User: How does a nanobody grip an exposed sheet and neighbouring helix where aromatic and aliphatic side chains lie among acidic ones?

The target is the endoribonuclease YbeY from Pseudomonadota: MALNSLSLSLQFGKFPDAALHRAALPRHSVARWIRHALQSDAEITVRIVGAEEGQALNRDYRAKDYATNVLTFDYTQAPYVTADLVLCAPVVAKEAQDNQKTLQAHYAHLLVHGTLHAQGYDHETGEEDAEEMEALEIEILAGLGFDNPYR

The starting nanobody, numbered sequentially rather than by an antibody scheme, is: QVQLVESGGGLVQAGGSLRLSCAASRRTGKIYSMAWFRQAPGKEREFVAKIYMTLDFTTYGDSVKGRFTISRDNAEYLVYLQMDSLKPEDTAVYYCAASVVRDRGGRLVPDLYWGQGTQVTVSS

Reply: It has to cover greasy surface while leaving charged groups either water or a polar partner. All structures and binding changes here are computed predictions, not observations.

User: With binder isoleucine 31 to aspartate and methionine 34 to tryptophan, is binding less or more avid?

Reply: Less avid, by prediction. In CDR1, Ile31 hydrogen-bonds through its backbone to target Tyr61, and Met34 grazes target Tyr75. The variant has no reliable pose, so the cause is unclear.

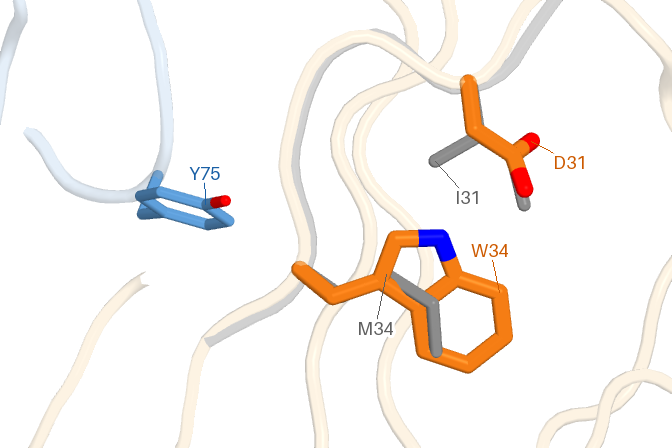
Isoleucine 31 to aspartate and methionine 34 to tryptophan near Tyr75, with old side chains gray, new ones orange and target residues blue. Here and below, any dashes link polar atoms that lie close in one sampled model; a bond that most other predictions lack is treated as absent in the text.

User: Is the binder improved by leucine 108 to valine?

Reply: It appears not; predicted binding worsens. This CDR3 leucine rests against target Tyr61 and Arg62. Shorter valine may not reach them, though its placement is uncertain.

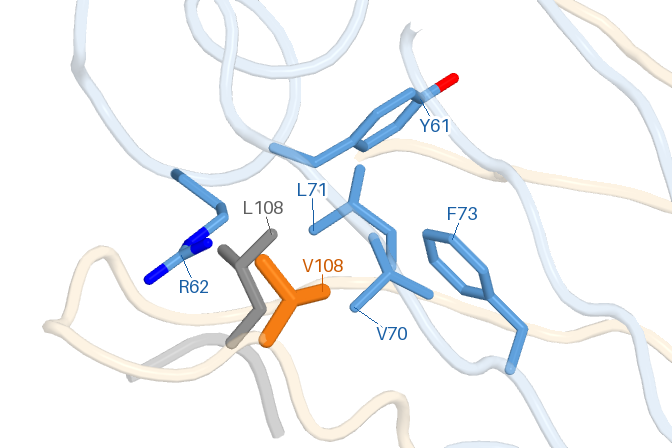
Leucine 108 to valine, near target Tyr61 and Arg62.

User: Classify tyrosine 32 to histidine with proline 110 to tyrosine: enhancing, neutral or detrimental?

Reply: Strongly detrimental, as modelled. Binder Tyr32 contacts target Leu57 and Tyr61 and hydrogen-bonds to Asp84, while CDR3's Pro110 meets target Phe73. No dependable pose emerges; histidine may cover too little, or the new tyrosine may crowd the sheet.

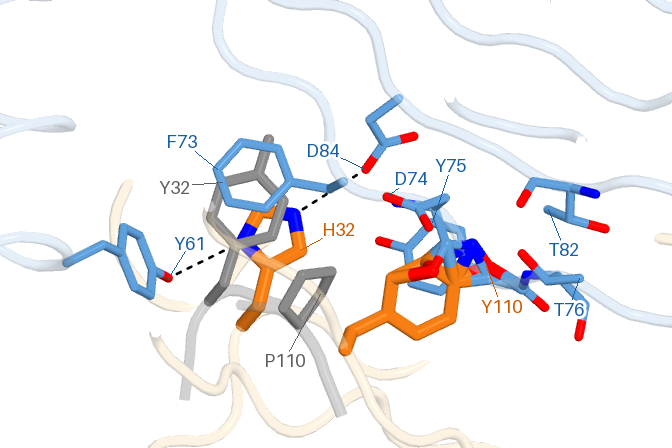
Tyrosine 32 to histidine and proline 110 to tyrosine, near target Tyr61, Phe73 and Asp84.

User: Judge leucine 55 to arginine with serine 99 to isoleucine: does binding drop?

Reply: Yes, predicted binding drops. Leu55 in CDR2 lies against target Glu53 and Leu57, and Ser99 in CDR3 against target Tyr75. Isoleucine may be too bulky there, but the new contacts are unresolved.

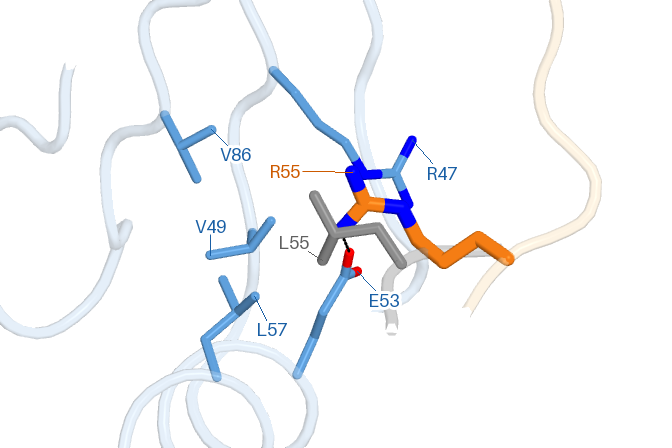
Leucine 55 to arginine, near target Arg47, Glu53 and Leu57.

User: Tell me whether threonine 54 to asparagine with valine 101 to tryptophan affects binding.

Reply: It seems to: computed binding weakens sharply. CDR2's Thr54 nestles against target Ala56 and Leu57 and hydrogen-bonds to Asp60 and Tyr61, which binder Val101 also touches. Either replacement could upset that fit, though the variant cannot be placed reliably.

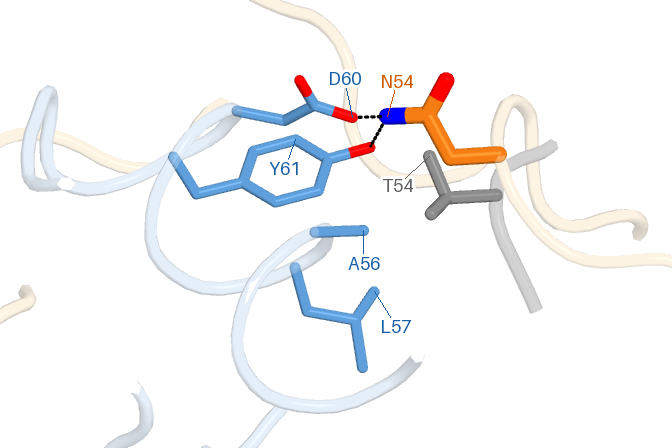
Threonine 54 to asparagine, near target Asp60 and Tyr61.

User: Is threonine 54 to glutamate with serine 99 to lysine worse than the running best?

Reply: Yes, it is predicted to be worse, with no trustworthy pose. Glutamate might repel target Asp60, and lysine might fit poorly against target Tyr75.

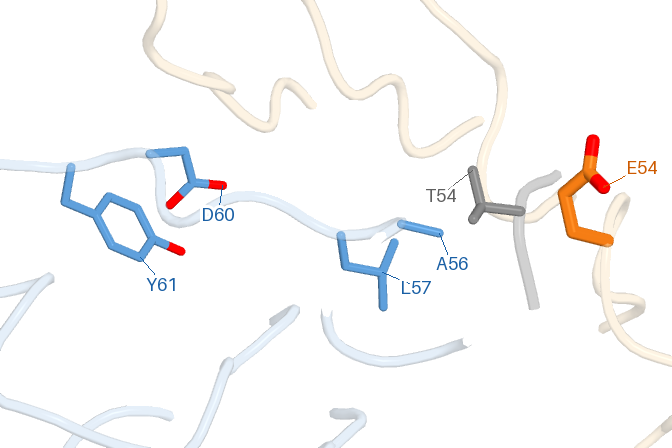
Threonine 54 to glutamate, near target Asp60 and Tyr61.

User: Does arginine 107 to aspartate with leucine 108 to lysine make binding less or more avid?

Reply: Less avid in the model, so the starting design remains the running best. The new geometry is uncertain, but aspartate presumably forfeits Arg107's salt bridge to target Glu124, while lysine brings positive charge toward target Arg62.

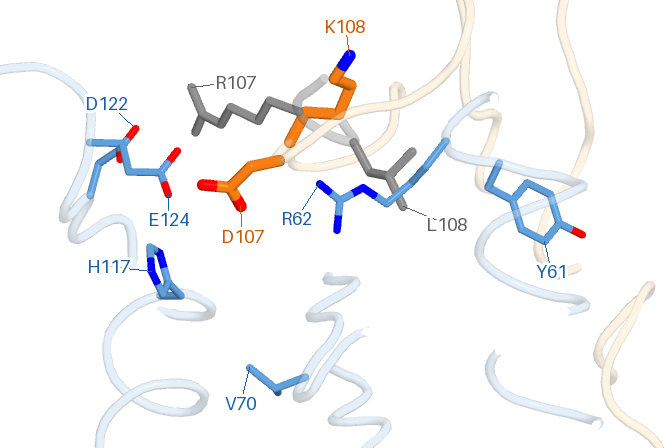
Arginine 107 to aspartate and leucine 108 to lysine, near target Tyr61, Arg62 and Glu124.

User: Is the binder improved by serine 99 to alanine with leucine 112 to valine?

Reply: It appears so; predicted binding improves greatly, making this the running best. Both old CDR3 residues contact target Tyr75. In a shifted pose, Ala99 meets target Phe73, and Val112 spans Phe73, Asp74 and Tyr75.

Binder Tyr32 leaves target Tyr61, gaining contact with Val86 and a hydrogen bond to Glu53, and framework Glu44 reaches target Tyr80. Hydrogen bonds from binder Ile31 to Tyr61 and binder Ser33 to Tyr75 disappear. Smaller side chains may let the loop settle onto the strand, but neither mutation is tested alone.

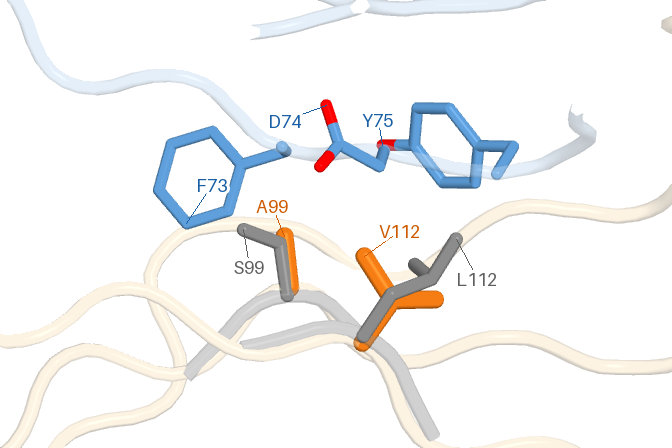
Serine 99 to alanine and leucine 112 to valine, near target Phe73, Asp74 and Tyr75, with the old binder laid onto the new pose.

User: How would you classify lysine 30 to threonine with leucine 55 to phenylalanine?

Reply: Enhancing, by prediction, and both carry forward. CDR1's Lys30 touches target Ala56 and hydrogen-bonds to its backbone, whereas threonine has no lasting contact. Phe55 lies against target Glu53 as leucine does, and binder Leu108 loses target Thr68. These contacts do not explain the gain.

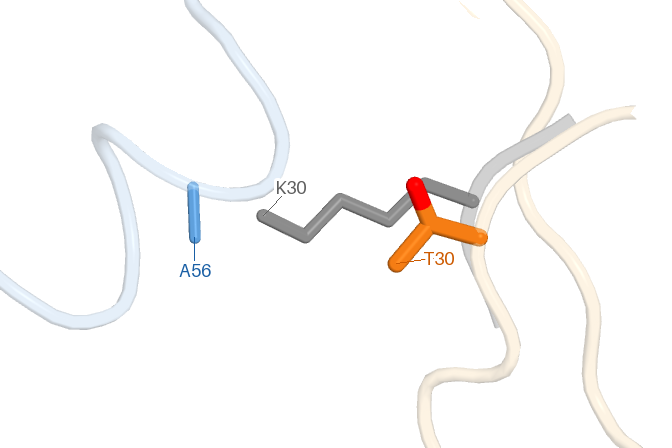
Lysine 30 to threonine, near target Ala56.

User: Judge aspartate 111 to lysine: does binding drop?

Reply: No, predicted binding holds about steady, and aspartate stays. Either residue only brushes target Phe73, which may be why this CDR3 position tolerates charge reversal.

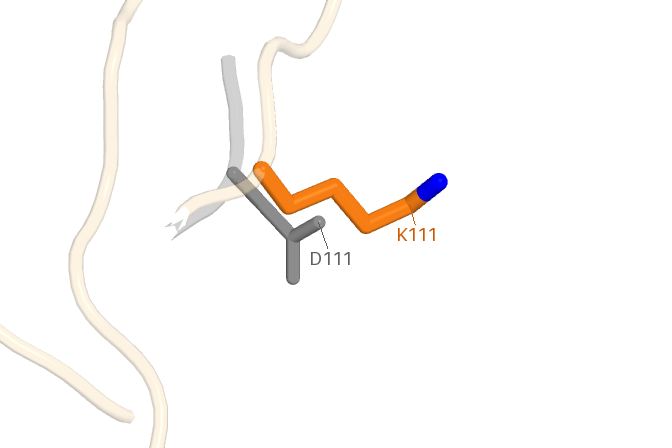
Aspartate 111 to lysine, with no target residue close enough to draw.

User: Does tyrosine 32 to asparagine with proline 110 to asparagine affect binding?

Reply: It seems to: modelled binding weakens greatly. Binder Tyr32 hydrogen-bonds to target Glu53 and covers Leu57, Phe73 and Val86, while binder Pro110 lies along target Leu71, Thr72 and Phe73. Polar amides may suit this greasy surface poorly, though no convincing pose shows it.

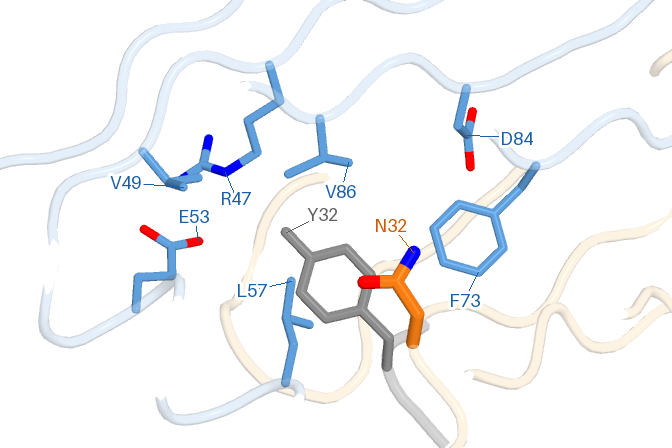
Tyrosine 32 to asparagine, near target Glu53, Leu57, Phe73 and Val86.

User: Is proline 110 to glycine worse than the running best?

Reply: No, it is predicted to be better, and it is kept. Glycine only skims the target stretch from Leu71 to Phe73 that proline presses against, but binder Val101 gains contact with Leu71. Removing the rigid ring may let CDR3 seat that valine better.

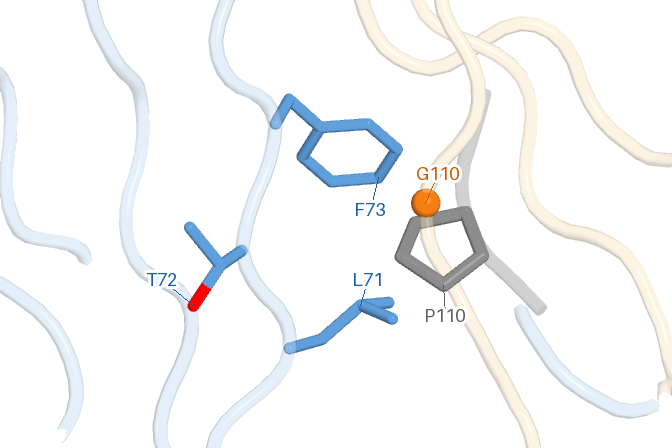
Proline 110 to glycine, near target Leu71, Thr72 and Phe73.

User: With lysine 50 to asparagine and phenylalanine 55 to aspartate, is binding less or more avid?

Reply: About equally avid, as computed, so the running best stands. In CDR2, Asn50 gives up lysine's salt bridges to target Glu43 and Asp84 and scarcely reaches Tyr75. Asp55 replaces phenylalanine's packing against target Gln11 and Arg47 with a salt bridge to Arg47, though it sits near negatively charged Glu53. Binder Tyr32 and Thr54 gain hydrogen bonds to target Arg47 and Glu53, respectively. Gains and losses plausibly cancel in this round.

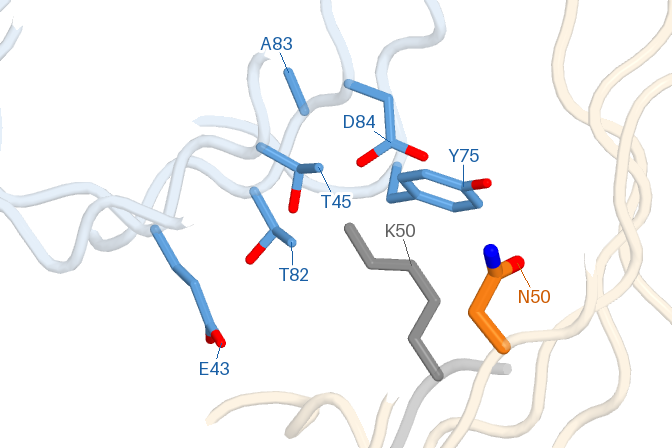
Lysine 50 to asparagine, near target Glu43, Tyr75 and Asp84.

User: Is the binder improved by alanine 99 to phenylalanine with aspartate 103 to serine?

Reply: It appears not; predicted binding worsens greatly, leaving no credible pose. Ala99 tucks against target Phe73 and Tyr75, with a backbone hydrogen bond to the latter, so a ring may not fit. Losing binder Asp103's contact with target Tyr61 could also matter.

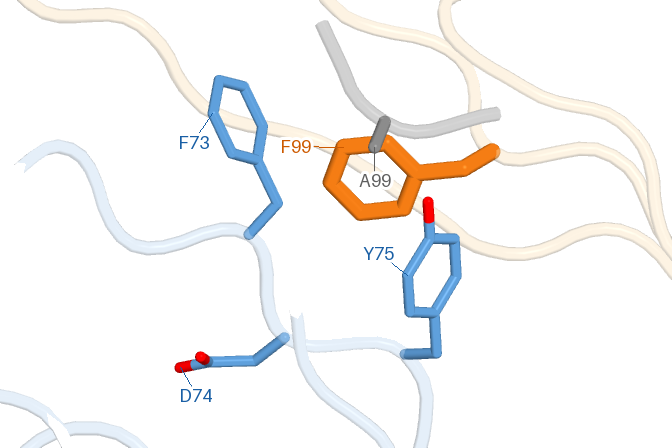
Alanine 99 to phenylalanine, near target Phe73, Asp74 and Tyr75.

User: Classify glycine 106 to threonine with glycine 110 to glutamate.

Reply: Strongly detrimental, by prediction. CDR3's Gly106 grazes target Asp65 and Tyr66, and threonine grazes only Asp65. Glu110 packs along target Leu71 to Phe73 and hydrogen-bonds to Thr72's backbone, yet binder Val101 loses Leu71. That loss, or the cost of burying a charge, may outweigh the added contacts.

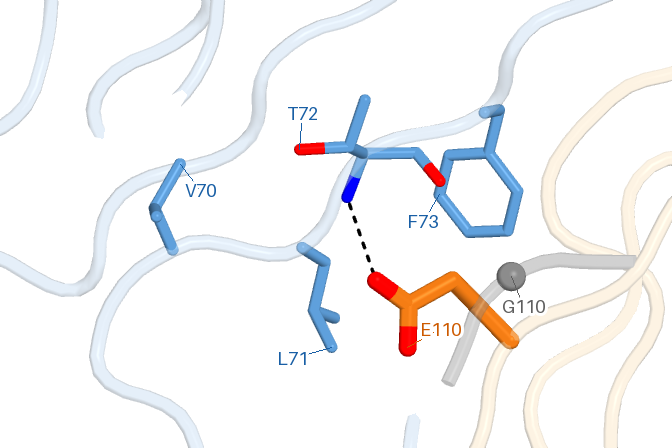
Glycine 110 to glutamate, near target Leu71, Thr72 and Phe73.

User: Judge tyrosine 32 to valine with aspartate 111 to alanine: does binding drop?

Reply: Yes, it is expected to drop. Tyrosine covers target Phe73, Asp84 and Val86, whereas valine meets only Leu57. Binder position 111 still just brushes Phe73, and it tolerates lysine, so the missing ring is the likelier cause.

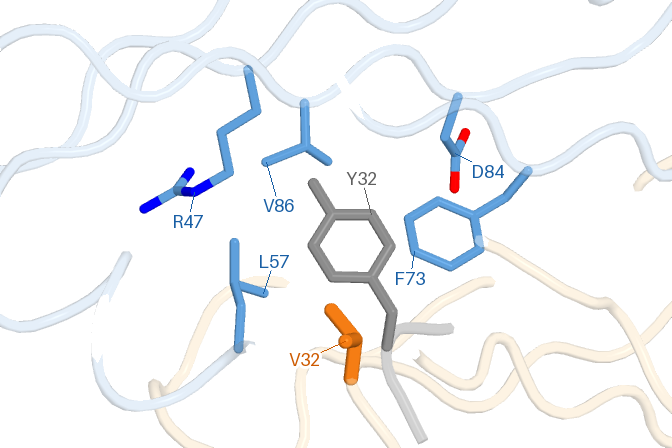
Tyrosine 32 to valine, near target Leu57, Phe73, Asp84 and Val86.

User: Which design is best overall?

Reply: The one combining lysine 30 to threonine, leucine 55 to phenylalanine, serine 99 to alanine, proline 110 to glycine and leucine 112 to valine. It is predicted to bind far better than the start, with a confidently modelled interface.

Its sequence is: QVQLVESGGGLVQAGGSLRLSCAASRRTGTIYSMAWFRQAPGKEREFVAKIYMTFDFTTYGDSVKGRFTISRDNAEYLVYLQMDSLKPEDTAVYYCAAAVVRDRGGRLVGDVYWGQGTQVTVSS

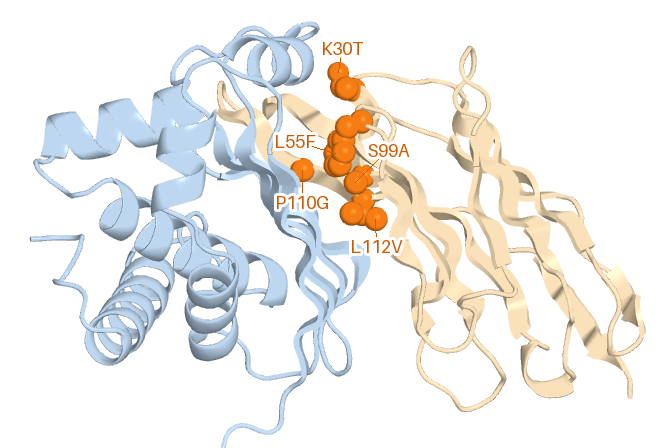
The final complex, with the target pale blue, the binder pale orange and the mutated side chains as orange spheres.

User: What does this target want from a binder?

Reply: The predictions favor covering target Phe73 and Tyr75. Binder Tyr32, Ala99 and Val101 meet the first, while Ala99, Val112 and framework Phe37 and Trp114 help surround the second. Target acids get polar partners: binder Ser33, Lys50 and Tyr52 engage Asp84, and binder Arg107 pairs with Glu124. Lys50 appears replaceable when Asp55 accompanies the change.

Single mutations support glycine over proline at binder position 110 and leucine over valine at 108. Paired mutations suggest, less firmly, tyrosine at 32, threonine at 54, alanine at 99 and valine at 112. The predictions argue against bulk at 99 or 110, a smaller side chain at 32, and assuming that more contacts at one residue make a better interface.